User: The target is an HNH Cas9-type domain-containing protein from Bacillota: MNIPNSEKIYIYERENKRCFYCGKNLKYRQITLDHYIPKSKGGTKEVFNLVLSCRKCNKLKGNRIPRDYEKRIISLFQQAFGDGMIKSEKLIIPREDLEEQILYIDRIEYIEPNFVFQSKYMRFYIKNNTIERIILLGRKYED

The starting minibinder is: MERLAEMELVVKEDKTLWVKFRSRKGRVVEGKIPSFREHLALHRLLISGIVSEEEMIEILKARQ

Structure prediction before any mutation:
Amino acid sequence: MNIPNSEKIYIYERENKRCFYCGKNLKYRQITLDHYIPKSKGGTKEVFNLVLSCRKCNKLKGNRIPRDYEKRIISLFQQAFGDGMIKSEKLIIPREDLEEQILYIDRIEYIEPNFVFQSKYMRFYIKNNTIERIILLGRKYED
Amino acid sequence: MERLAEMELVVKEDKTLWVKFRSRKGRVVEGKIPSFREHLALHRLLISGIVSEEEMIEILKARQ
Repeated sequence: MNIPNSEKIYIYERENKRCFYCGKNLKYRQITLDHYIPKSKGGTKEVFNLVLSCRKCNKLKGNRIPRDYEKRIISLFQQAFGDGMIKSEKLIIPREDLEEQILYIDRIEYIEPNFVFQSKYMRFYIKNNTIERIILLGRKYED
Repeated sequence: MERLAEMELVVKEDKTLWVKFRSRKGRVVEGKIPSFREHLALHRLLISGIVSEEEMIEILKARQ
């Protein structure tokens, strides 16, 4: 068991106890947590990259990256932050101020070695379900 | 080619907040800030063009 039980329970309830891919109802003992972006492709085991899966769907997915991955993972990250599953304590920022900035995330800049989410000017470096670094970028002058 | 300028939020061991600024030319300076909102305010001045990168360096030097 490489995922804390609290995170496993969170994902189980987040998915309404159903397989993310096929919708099959799963008992807690039947669940598999699937890396939405696979480990082999650099996906980490953070709550926003883990989905509830039955064994069959997990096997069929293999190491493929779903086509809608960017919007889906951004949505899961934003949800996890609002649900209190993403830590930011290292930065000493009021959560409401940080949440406002997180709403503007519109892309994933990097996946390896860790997820980096980005809005127009702000990068959020993630490790172990924690925002570890925030970098604000200057403007481009290439016009 | 050239990197963009960067303003990183840094928390020191004494729990104070700092901005680490790296200009496009590679100069690095750190300056103390009272809060994340000041981080955002300084960034707004930079991206609006009210404060140049060289002026940002001088502002942050005054906060050491």

How does it sit?

Expert: All structures and binding effects here are computed, not measured. Residues numbered above 64 are the target's; the rest are the binder's.

The binder's first strand pairs with the target's Ile134–Leu136 strand through backbone hydrogen bonds, while Leu9 and Val11 cover the Leu91–Ile93 patch. Its helix runs from Phe36, against Ile93, to His43 and Ile47, against Tyr121. Salt bridges join Glu8 to Arg133 and Arg37 to Asp97.

User: What does T16S+H43F+I47L do in round one?

Expert: It is expected to hurt badly, leaving no reliable pose. Phenylalanine cannot make His43's hydrogen bond to the Leu137 backbone, which may contribute.

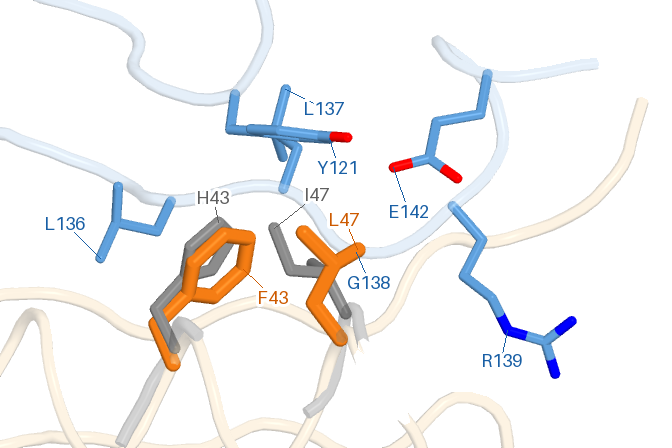
H43F and I47L near target Tyr121 and Leu137, with old side chains gray, new ones orange and target residues blue. Here and below, any dashes link polar atoms that lie close in one sampled model; the description keeps to bonds found in a majority of the models.

User: And K15G+H39Y+I47V?

Expert: This is expected to help, and becomes the running best. Where His39 only rested on Leu136, Tyr39 packs on Ile134 and Leu136 and hydrogen-bonds to their backbone. That plausibly outweighs Gly15's fading contact with Ile92 and position 47's lost hydrogen bond to Arg139, though no mutation is tested alone.

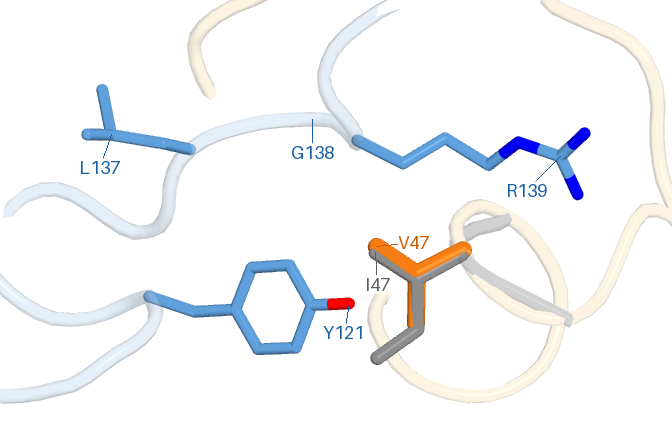
I47V beside target Tyr121, Gly138 and Arg139.

User: Next, G15Y+H43M+S48Y?

Expert: These should hurt severely. No dependable pose emerges, so the cause is unclear, but methionine gives up His43's polar ring, and bulky tyrosines replace small residues at the interface's edge.

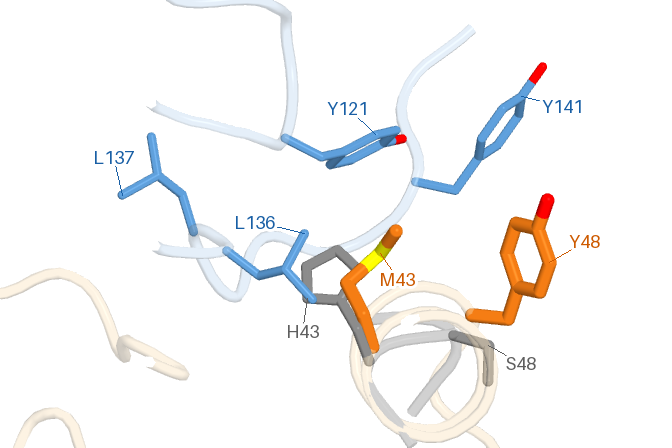
H43M and S48Y near target Tyr121, Leu136 and Tyr141.

User: What about A5Q+V11A+F36H?

Expert: Expect it to hurt greatly. Ala11 loses Leu91, and His36 trades packing on Ile93, Asp97 and Gln101 for a Pro94 contact and an Asp97 hydrogen bond. Leu9's strand pairing and Arg37's salt bridge also disappear, suggesting this patch needs hydrophobic bulk.

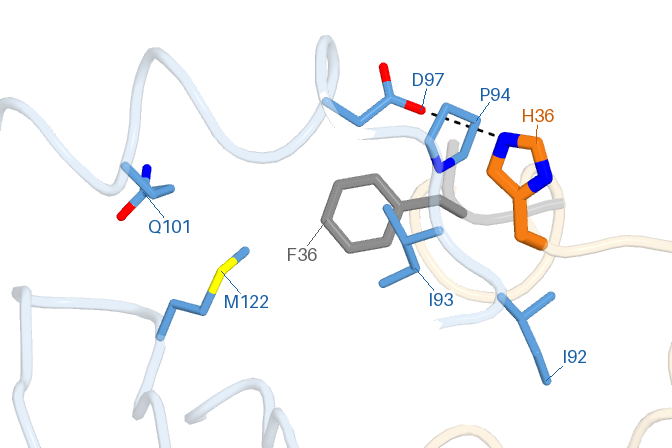
F36H among target Ile93, Pro94 and Asp97.

User: How does M7L+G15K+Y39H fare?

Expert: It is expected to hurt. Leu7 keeps the backbone bond to Leu136 and Lys15 regains Ile92, but His39 lacks tyrosine's hydrogen bonds, and Arg37's salt bridge goes. Tyr39 therefore looks useful.

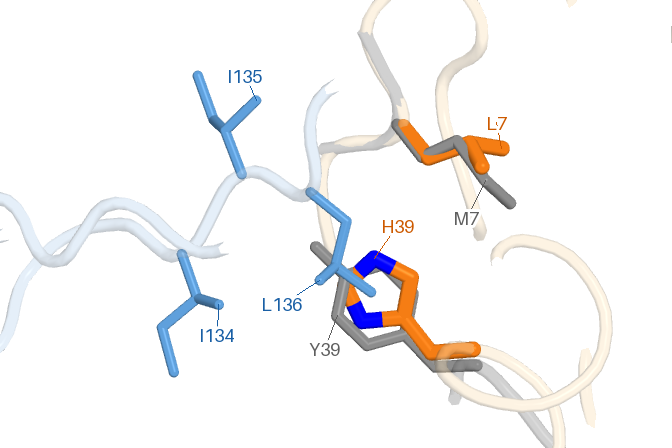
Y39H and M7L along target Ile134–Leu136.

User: Round six is L4I+E6N+F36Y.

Expert: That is predicted to hurt a lot, with no trustworthy placement. Tyr36 brings a hydroxyl toward hydrophobic Ile93, but disturbing Leu4's packing on Leu137 or Glu6's on Ile135 could matter equally.

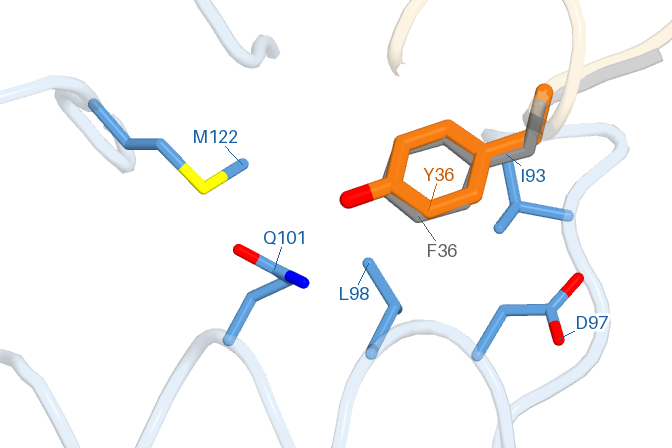
F36Y near target Ile93, Asp97 and Gln101.

User: And E6F+R24M+Y39W?

Expert: The trio is expected to hurt substantially. Phe6 adds Leu137, Met24 adds Lys140, and Trp39 spreads across Ile134–Leu136. However, Tyr39's hydrogen bonds vanish and Leu4, Leu40 and Val47 shed contacts, so extra bulk seems a poor substitute.

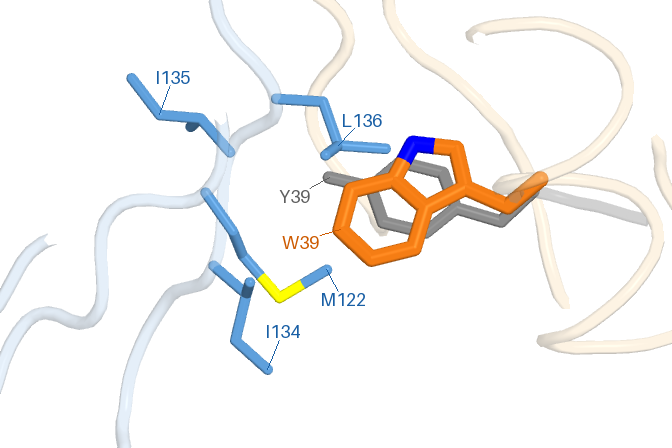
Y39W against target Met122 and Ile134–Leu136.

User: What happens with L4E+Y39H+V47I?

Expert: It should hurt considerably. Glu4 leaves Leu137 and Lys140 for a salt bridge with Arg139, while His39 again forfeits tyrosine's hydrogen bonds. Ile47 packs much as valine does, making the other mutations likelier causes.

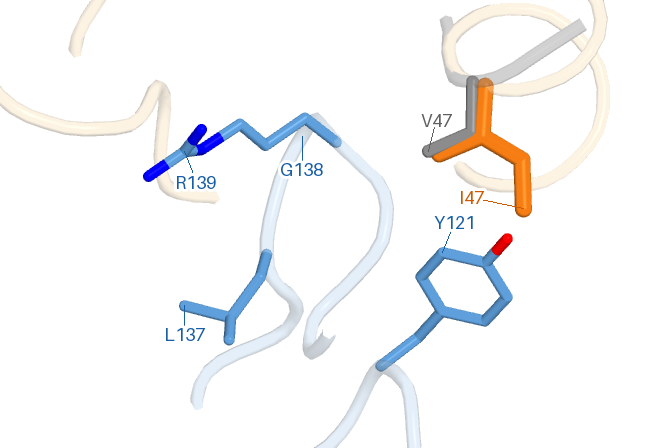
V47I beside target Tyr121 and Gly138.

User: Then L4T+H43V+V47Q?

Expert: The prediction is that they hurt sharply, and no pose is credible. Valine cannot supply His43's hydrogen bond, while Thr4 and Gln47 put polar groups where hydrophobic ones meet Leu137 and Tyr121.

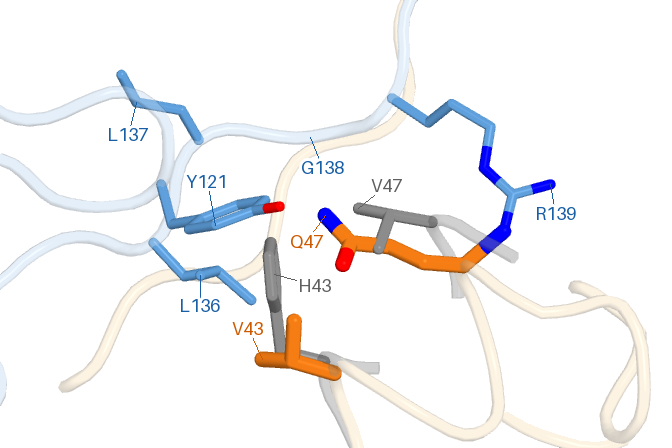
V47Q and H43V near target Tyr121 and Leu136.

User: Round ten is E6D+E8K+G49V.

Expert: This is expected to hurt heavily, leaving the binder's position uncertain. Lys8 puts a positive charge where glutamate pairs with Arg133, so repulsion is one possible reason.

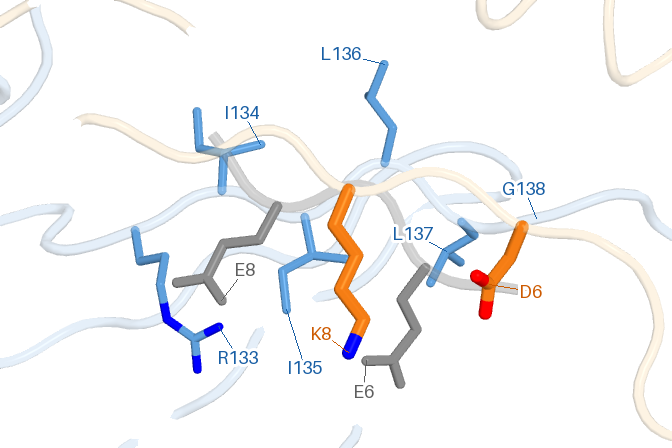
E8K and E6D near target Arg133 and Ile135.

User: What of E6P+L9M+V47I?

Expert: It should hurt markedly, and the model cannot settle on a pose. Proline lacks a backbone NH and may distort the pairing strand, while Met9 alters the side chain facing Ile93.

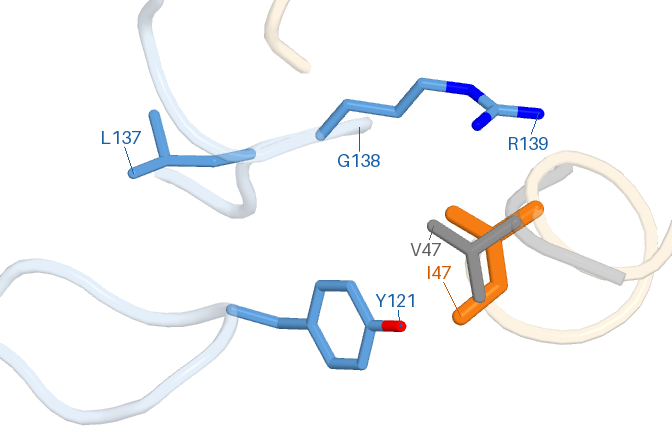
V47I near target Tyr121 and Arg139.

User: And L4E+H43F+V51L?

Expert: They are expected to hurt a great deal. Phe43 packs more widely but loses the hydrogen bond to Leu137, and Val47 comes off Tyr121 and Gly138, perhaps crowded out. Glu4 again abandons leucine's contacts; Leu51 stays off the target.

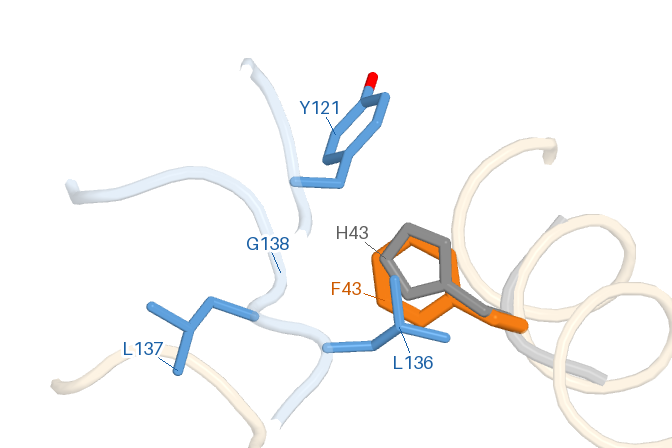
H43F against target Tyr121 and Leu136–Gly138.

User: How about L4E+E8F+F36D?

Expert: Expect this to hurt badly, with no convincing complex. Phe8 cannot form the Arg133 salt bridge, and Asp36 replaces a hydrophobic ring with a negative charge near Asp97; both are plausible penalties.

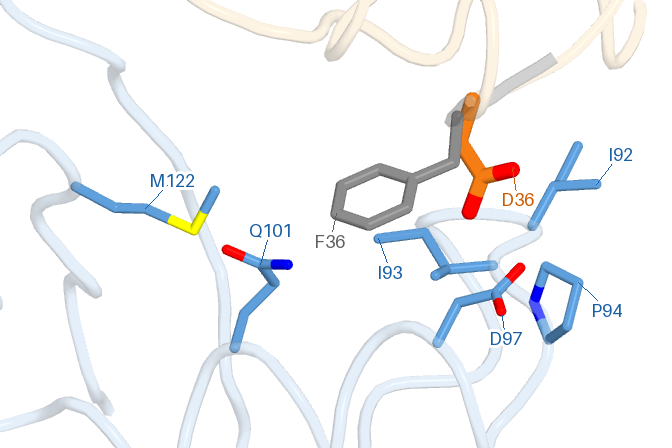
F36D near target Ile93 and Asp97, overlaid on the earlier design's pose.

User: Next is A5T+R37H+L46V.

Expert: That is predicted to hurt strongly. Thr5 keeps the backbone bond to Gly138, but Val46 and Val47 lose touch with that glycine. His37 reduces the Asp97 salt bridge to a hydrogen bond, probably a weaker link.

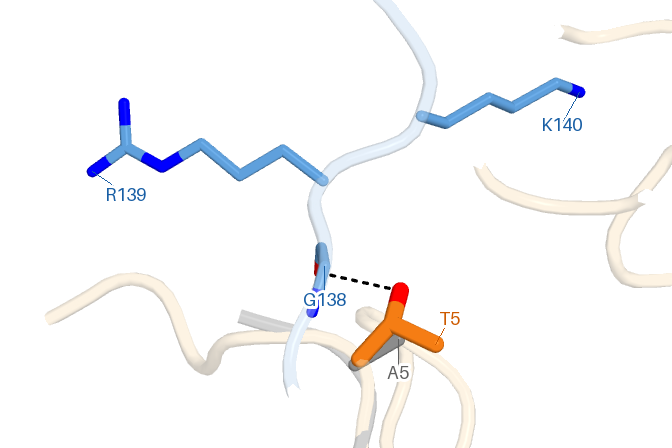
A5T beside target Gly138–Lys140.

User: What does L4S+L9Y+L40E do?

Expert: It is expected to hurt severely. Ser4 loses Leu137, yet Tyr9 gains hydrogen bonds to the Leu91 and Ile92 backbone, and Glu40 swaps packing on Gln101 for a hydrogen bond. These contacts hardly explain the drop, though burying polar groups can be costly.

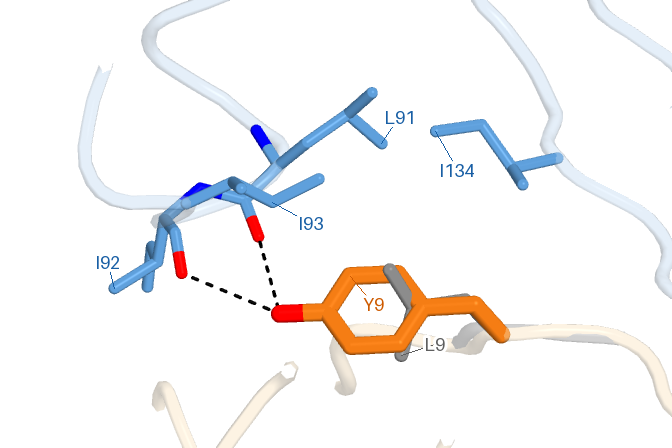
L9Y against target Leu91–Ile93.

User: And T16S+L17K+A41E?

Expert: These are expected to help, and carry forward as the running best. On the binder's second strand, Leu17 only grazes Leu91, whereas Lys17 packs on Ile92 and hydrogen-bonds to its backbone, a good use of a long chain with a polar tip. Ser16 and Glu41 make no lasting target contact, so Lys17 is the likeliest contributor, though it is not isolated.

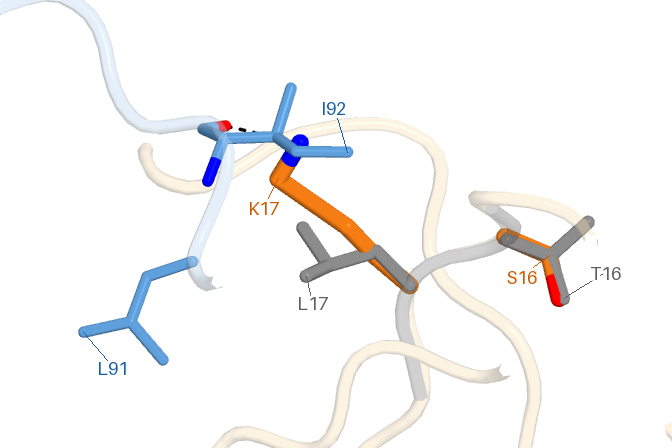
L17K and T16S near target Leu91 and Ile92.

User: What about E8R+R37L+V47M?

Expert: The set should hurt greatly, and yields no reliable pose. Arg8 would face like-charged Arg133, and Leu37 cannot pair with Asp97, so lost salt bridges may be responsible.

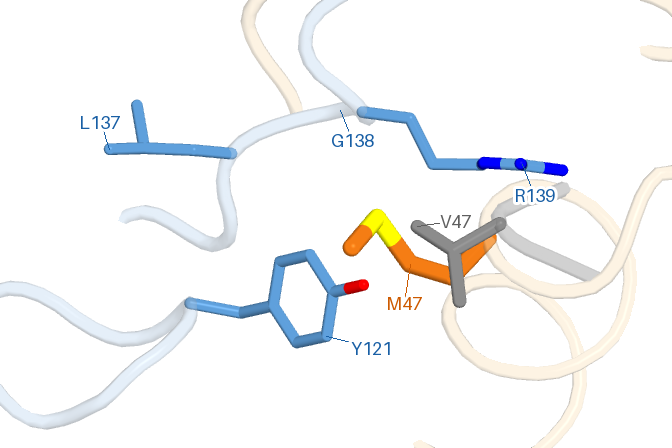
V47M near target Tyr121 and Gly138, overlaid on the earlier design's pose.

User: Which design is best overall?

Expert: The one carrying K15G+T16S+L17K+H39Y+A41E+I47V, predicted to be far better than the start, with a confidently modelled interface: MERLAEMELVVKEDGSKWVKFRSRKGRVVEGKIPSFREYLELHRLLVSGIVSEEEMIEILKARQ

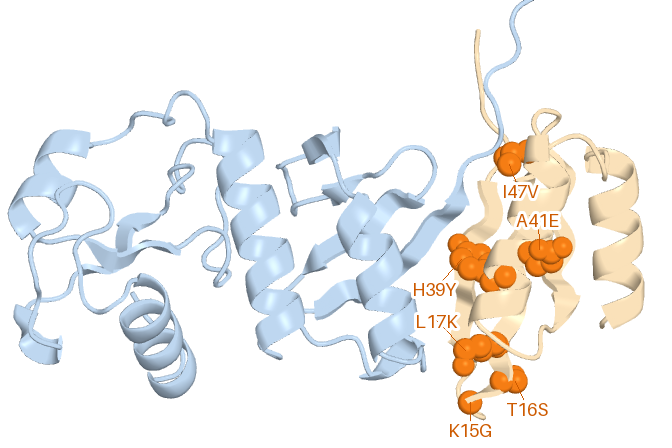
The final complex, target pale blue and binder pale orange, with side chains that differ from the start as orange spheres.

User: So what does this target want from a binder?

Expert: The predictions favor backbone pairing from binder positions 5, 7 and 9 to target Gly138, Leu136 and Ile134. Around it they favor hydrophobic side chains: Leu4 on Leu137, Leu9, Val11 and Phe36 on the Leu91–Ile93 patch, Leu40 on Gln101, and Val47 on Tyr121. Tyr39, His43 and Lys17 combine packing with hydrogen bonds to the target's backbone, while Glu8 and Arg37 complement Arg133 and Asp97.

They disfavor replacing Tyr39 or His43, removing those charges, putting proline in the strand, or making the hydrophobic positions polar. Because mutations always come in groups, these single-position preferences remain inferences.